# Designing a minibinder against a head-tail adaptor protein

The target is the head-tail adaptor protein of Halobellus limi, possibly a single domain of it.

Target sequence: MSFFARFSNRVDQLISRAGVSCEIHREVSSGTDRYGKPVTSWQPVGSVTIADLGDGRDSSLSSTEMGRYRDDEFLVAFSLSADIQSDDRVIFYGDTYRVDTRKRFPTHYESVIRRVEE

Starting minibinder: MSRYEREMIRYLSEEIVRAVESDPELRRSMEREVDEYRAEAEETGSDRARLFSKVIASVVRRLRRRRRRRRRR

A model of the two together, with the target as the first chain:
């Protein structure tokens, strides 16, 4: 086990304090139509606490772009134990976002999430 | 460096210092991994390696300051 992995519970506490609980929706197969094509639907699969990392454009606490716009992207962190996958959708600050590929760190995951037009 | 990364480095450094001061075997484990993270960061530039090498550097600085203060007593 990596030395840092021993501190994952501490990082979970940071994420819990800094983040918000978000619903997760996942596209799942629900059968086939009369032509044999797969039928899919978005199903709620749980929730995850997501901490906003300030998108890397952080010019201090006054990240005006994030406060003034519904940004198309956020850089986020979540627990290694979270059941969230690439292409899942999360309801974040009232909008729906698609989860990009997760980047694994010894103590947590990071991902970019991108707004979905619906 | 983002605000979150600064807070993560500070928070982890404080937690690690507390843990290794009371546990010599944990301290030796940390010291064995230091060079691995530094080397990975120099070779790959990966965000993970950069983040954790900064955490290690902060921990080492804090531990050296505490040792100097104790010796002066």
């Amino acid at each position: 086990m990596s030395f840092f992995a021993r501190f994952s519970n501490r990082v979970d506490q940071l994420i819990s304090r800094a983040g918000v609980s978000c619903e997760i929706h996942r596209e799942v197969s629900s059968g086939t139509d009369r032509y044999g094509k797969p039928v899919t639907s978005w199903q709620p699969v749980g929730s995850v606490t997501i901490a906003d990392l300030g998108d890397g454009r952080d010019s201090s606490l006054s990240s005006t772009e994030m406060g003034r716009y519904r940004d198309d992207e956020f850089l986020v962190a979540f627990s290694l134990s979270a059941d969230i996958q690439s292409d899942d959708r999360v309801i974040f600050y009232g909008d729906t976002y698609r989860v990009d590929t997760r980047k694994r760190f010894p103590t947590h995951y990071e991902s970019v999430i991108r707004r979905v037009e619906e | 460096m983002s605000r979150y990364e600064r807070e993560m480095i500070r928070y982890l450094s404080e937690e690690i210092v507390r843990a290794v001061e009371s546990d010599p075997e944990l301290r030796r484990s940390m010291e064995r991994e230091v060079d691995e993270y530094r080397a990975e960061a120099e070779e790959t530039g990966s965000d993970r390696a950069r983040l954790f090498s900064k955490v290690i550097a902060s921990v080492v600085r804090r531990l050296r300051r505490r040792r100097r203060r104790r010796r002066r007593r």

Every structure here is predicted, and every outcome is inferred from those predictions rather than measured.

## Contacts along the target's N-terminal helix

The first variant, E33L in binder helix 2, gives a predicted loss. The glutamate rests against target S2 and F3 and hydrogen-bonds to the backbone of F3. A leucine side chain cannot make that bond, which may explain why the variant has no reliable binding pose.

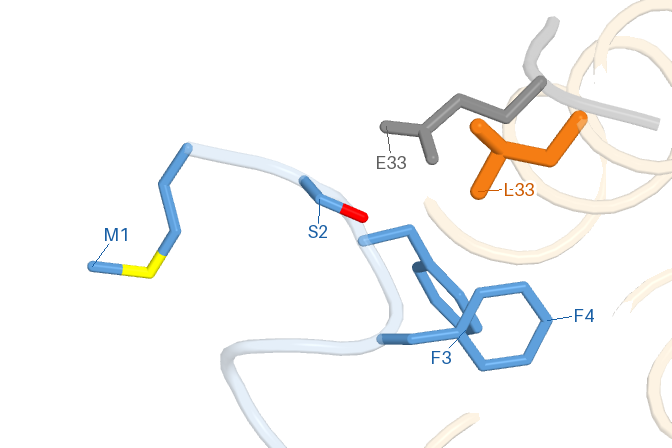
E33L overlaid on the earlier pose near target S2, F3 and F4, with the old side chain gray, the new one orange and target residues blue. Only one of the repeated predictions is pictured each time, with dashes for its possible hydrogen bonds; a bond that most other predictions lack is treated as absent in the text.

With L12F in helix 1, the modelled interaction gets weaker. The leucine touches target V11, whereas the phenylalanine variant cannot be placed confidently. Both residues are hydrophobic, so the likely difficulty is the size and rigid shape of the ring.

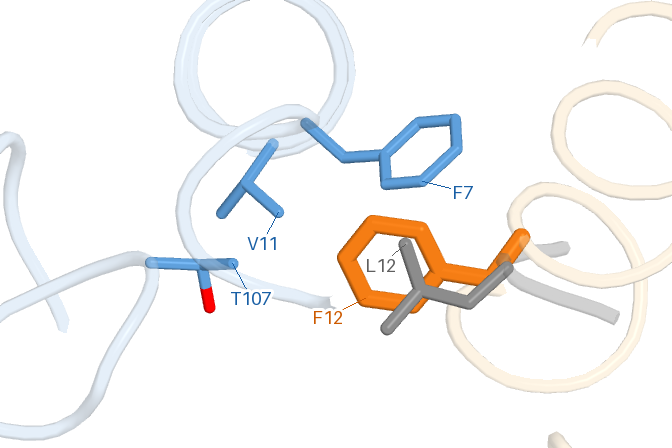
L12F beside target F7, V11 and T107.

## The binder loop facing target F105

R48L, in the loop before helix 3, scores below the starting design. The arginine lies against target F105 and P106. Leucine might seem suited to these nonpolar neighbors, but it leaves the pose uncertain, and the contacts do not reveal why.

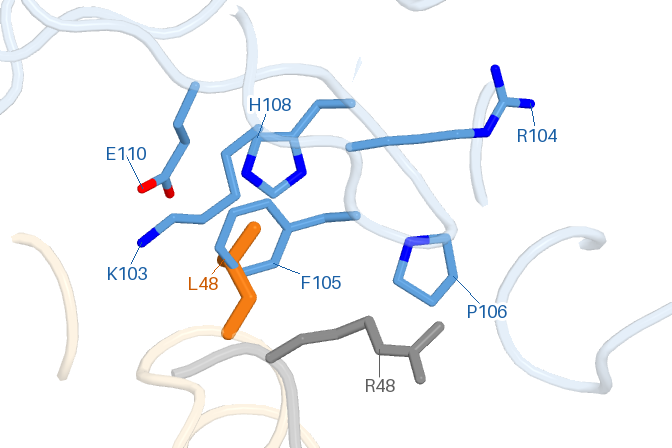
R48L overlaid on the earlier pose near target F105 and P106.

R50T, in the same loop, brings a predicted gain and becomes the best design so far. The arginine has no consistent partner, while threonine meets target F105. The backbones of binder L51 and F52 now hydrogen-bond to target E110, and binder E33 adds a bond to the backbone of target F4. Binder L26 and Y37 lose contact with target R6 and F4, respectively. A small polar residue plausibly lets the start of helix 3 approach E110, whose carboxylate can accept bonds from exposed backbone NH groups.

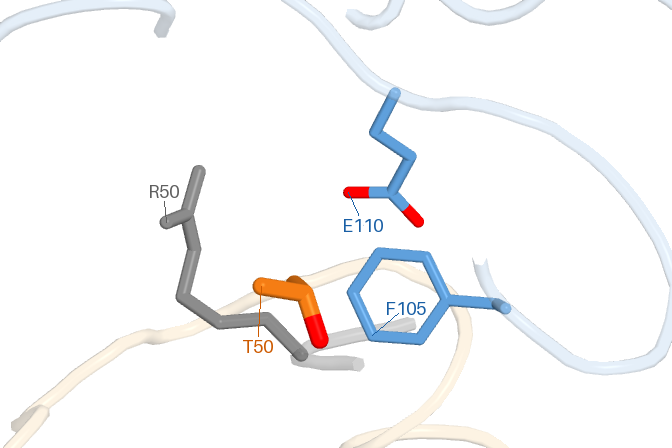
R50T near target F105 and E110, with the old binder overlaid on the new pose.

Tried with T50 in place, R48L is predicted to be damaging. Here the arginine has no lasting target contact, and leucine reaches target K103 and F105. However, the binder shifts: its Y37 regains target F4, but its E33 loses F4 and its V20 loses target F3. A new local contact may not repay what is disturbed elsewhere.

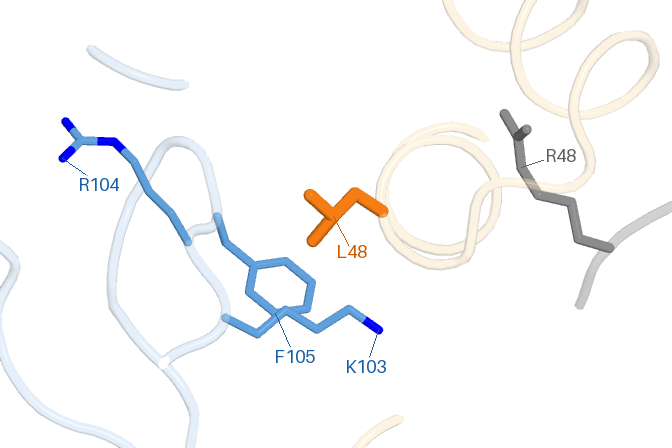
R48L near target K103 and F105, with the old binder overlaid on the new pose.

## Helix 2 and the loop beside the target's aromatic residues

E33F scores far below the best design so far. The glutamate now hydrogen-bonds to the backbone at both target F3 and F4, and with phenylalanine no dependable pose emerges. As with leucine, the likely cost is the loss of an acceptor for the NH groups at the start of the target's helix.

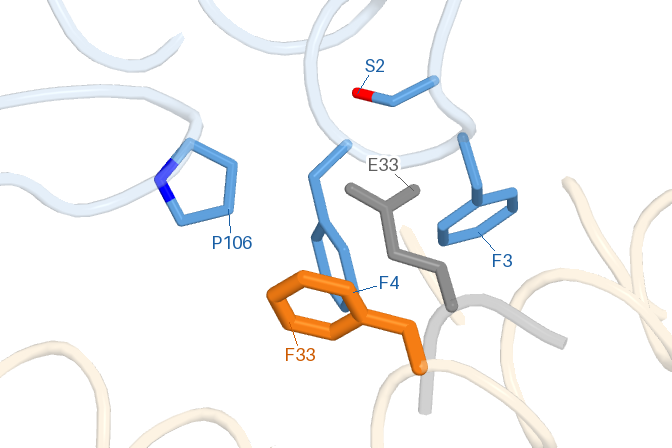
E33F beside target S2, F3 and F4.

The modelled interaction weakens with M30W in helix 2. Tryptophan keeps methionine's contacts with target F3 and F4, and binder S29 gains one with F3. Yet binder I16 and V34 both lose F4, and the bond from the binder's F52 backbone to target E110 disappears. The bulky ring probably disrupts packing that flexible methionine accommodates.

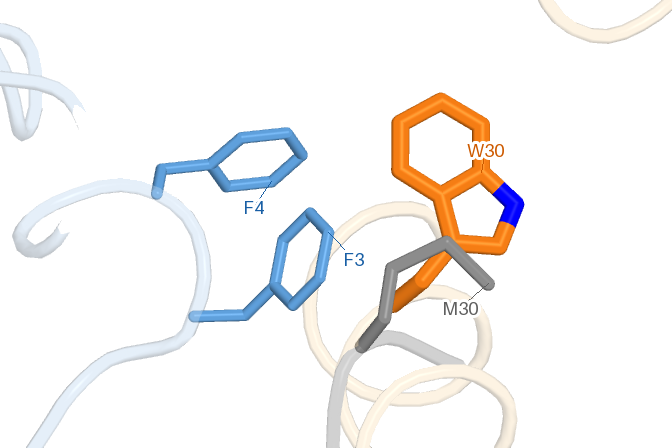
M30W beside target F3 and F4.

Back in the loop, T50Y produces a large predicted loss. Threonine sits against target F105, and tyrosine leaves the binder without a well-defined placement. Its ring may be too large for the close approach to target E110.

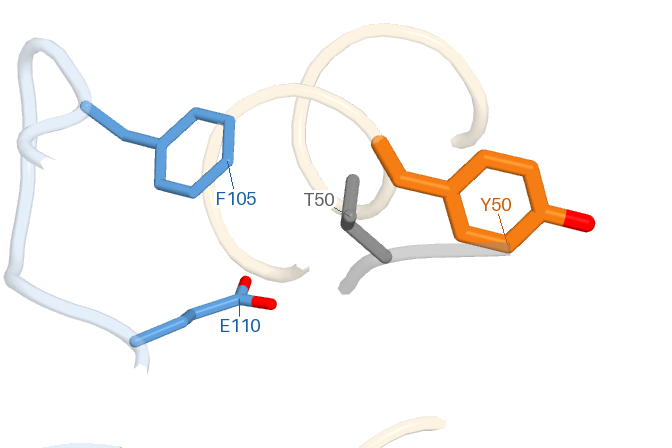
T50Y overlaid on the earlier pose near target F105 and E110.

## The binder's N-terminal end

S2T, just ahead of binder helix 1, is predicted to be advantageous and joins T50 in the best design so far. The serine makes no persistent contact. Threonine touches target D52 and L53 and hydrogen-bonds to the backbone of D52. Its extra methyl group may supply packing and hold the residue in position for that bond.

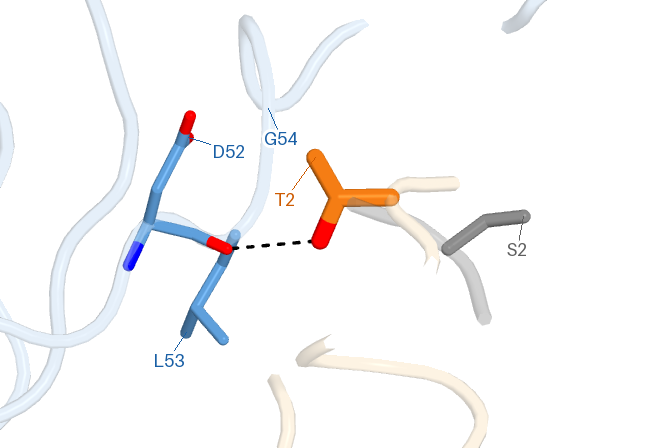
Binder S2T beside target D52, L53 and G54.

## The hydrophobic cluster around target F3 and F4

M30Q yields a predicted loss. Methionine touches both target F3 and F4, while glutamine retains only F3, and binder L12 also loses target F7. Glutamine is similar in length, but its polar amide is presumably a poorer partner for these rings. Together with M30W, this suggests that both shape and hydrophobicity matter here.

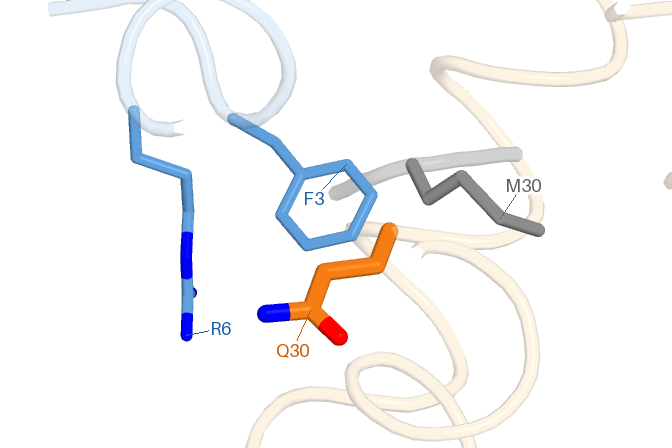
M30Q near target F3 and R6, with the old binder overlaid on the new pose.

I56A, in helix 3, makes the modelled interaction much weaker. Isoleucine reaches target F4, but alanine has no stable contact, and the pose moves. Binder Y4 trades target A18 for L53, and binder Y11 gains target R10 and Q13. Binder T2 loses its hydrogen bond, and binder E5 leaves L53. Removing bulk beside F4 appears to unsettle even distant parts of the interface.

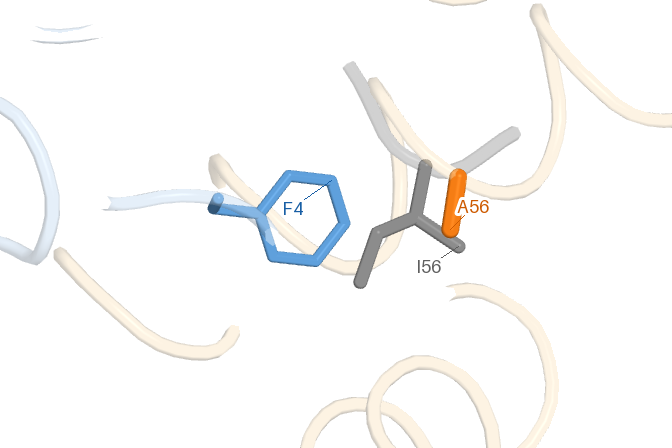
I56A near target F4, with the old binder overlaid on the new pose.

## Helix 1 and its target partners

Y4L scores above the best design so far and is carried forward with T2 and T50. Tyrosine contacts target A18, and leucine keeps that contact while adding target A51. A compact aliphatic side chain may fit these two alanines more closely than a ring with a hydroxyl does.

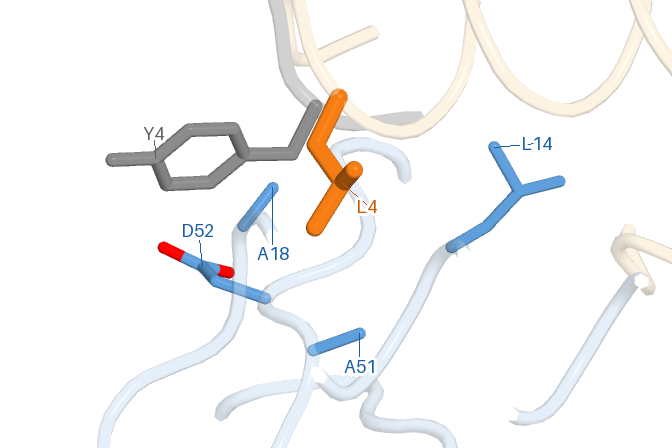
Y4L beside target L14, A18 and A51.

Next door, E5V causes a large predicted loss. Glutamate lies against target L53, whereas valine touches target A18 instead. Binder T2 loses L53 and its bond to target D52, and binder L4 loses target A51. The short, branched side chain seems to disturb the seating of this whole end of the helix.

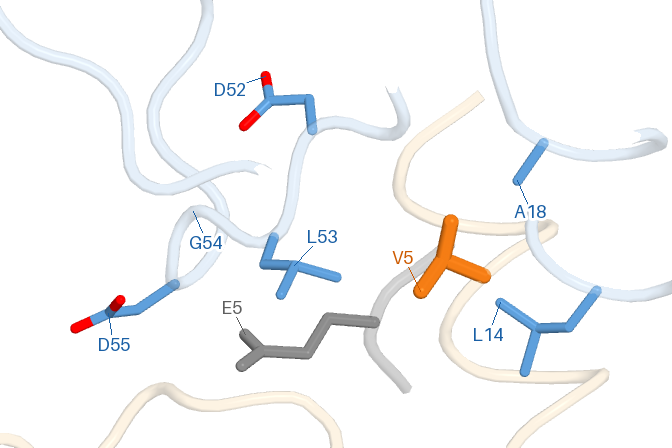
E5V beside target A18, D52 and L53.

L12A is predicted to be severely damaging. Leucine now spans target R10, V11 and L14, and the alanine variant has no trustworthy pose. Alanine is probably too small to fill a site for which phenylalanine seemed too bulky.

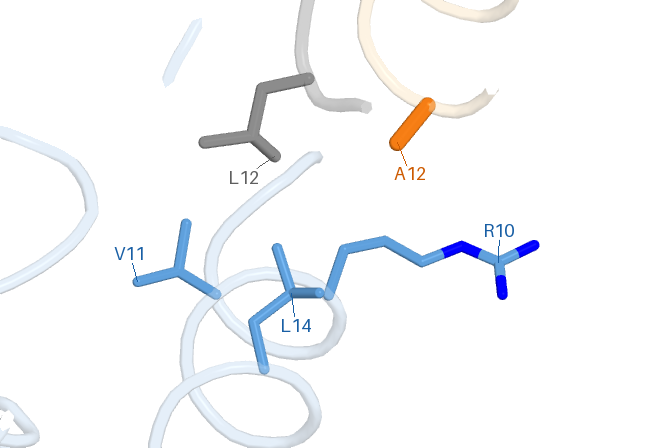
L12A overlaid on the earlier pose near target R10, V11 and L14.

With E5R, the modelled interaction gets weaker. Arginine preserves glutamate's contact with target L53, and binder M1 picks up target G54 and F74. Nevertheless, binder T2 again loses L53 and its bond to target D52. Both mutations at position 5 share this effect, suggesting that glutamate helps position T2, though the contacts do not show how.

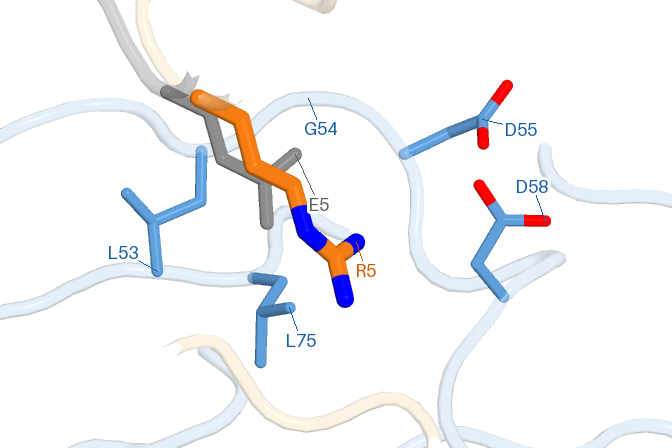
E5R beside target L53, G54 and D55.

## The start of helix 3

T50I scores far below the best design so far. Threonine's contact with target F105 gives way to a complex that cannot be modelled with confidence. Isoleucine is branched like threonine but is larger and lacks the hydroxyl. Taken with arginine and tyrosine, it points to a preference for a small polar residue, although size and hydrogen bonding are not tested separately.

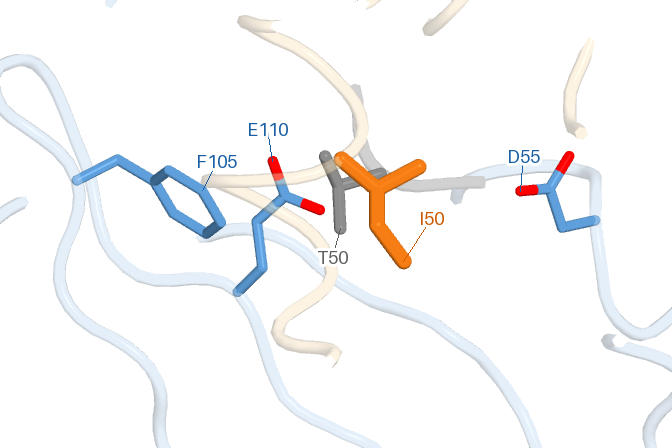
T50I overlaid on the earlier pose near target F105 and E110.

## The assembled interface

The best design overall combines S2T, Y4L and R50T. Its predicted binding is far stronger than that of the starting design, and its interface is modelled with confidence.

Final sequence: MTRLEREMIRYLSEEIVRAVESDPELRRSMEREVDEYRAEAEETGSDRATLFSKVIASVVRRLRRRRRRRRRR

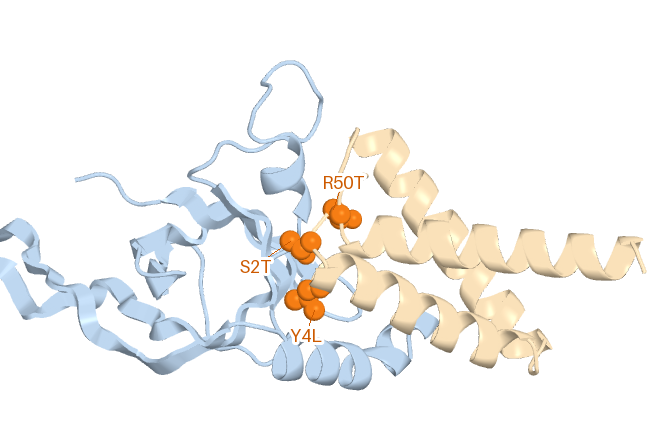
The final complex, with the target pale blue, the binder pale orange and side chains that differ from the start as orange spheres.

The predictions favor hydrophobic side chains around target F3, F4 and F7, supplied by binder I16, V20, L26, M30, V34 and F52. Methionine is preferred to tryptophan or glutamine at position 30. Isoleucine is strongly preferred to alanine at 56, although its contact with F4 is not evident in the final model. Along the same target helix, leucine suits binder position 12, against R10, V11 and L14, and position 4, against A18 and the strand residue A51.

They also favor polar groups at the edges of this surface. Binder E33 hydrogen-bonds to target S2 and the F3 backbone, and binder T2 to the target's D52 backbone, with binder E5 alongside against target L53. Binder T50 meets target F105, while the backbone just after it bonds to target E110.

The models argue against hydrophobic replacements for binder E33, R48 or T50, against valine or arginine at position 5, and against aromatic rings at 4, 12 or 30. They also disfavor trimming L12 or I56 to alanine. The predicted preference is for closely fitting, mostly medium-sized side chains that leave the hydrogen bonds involving backbone intact.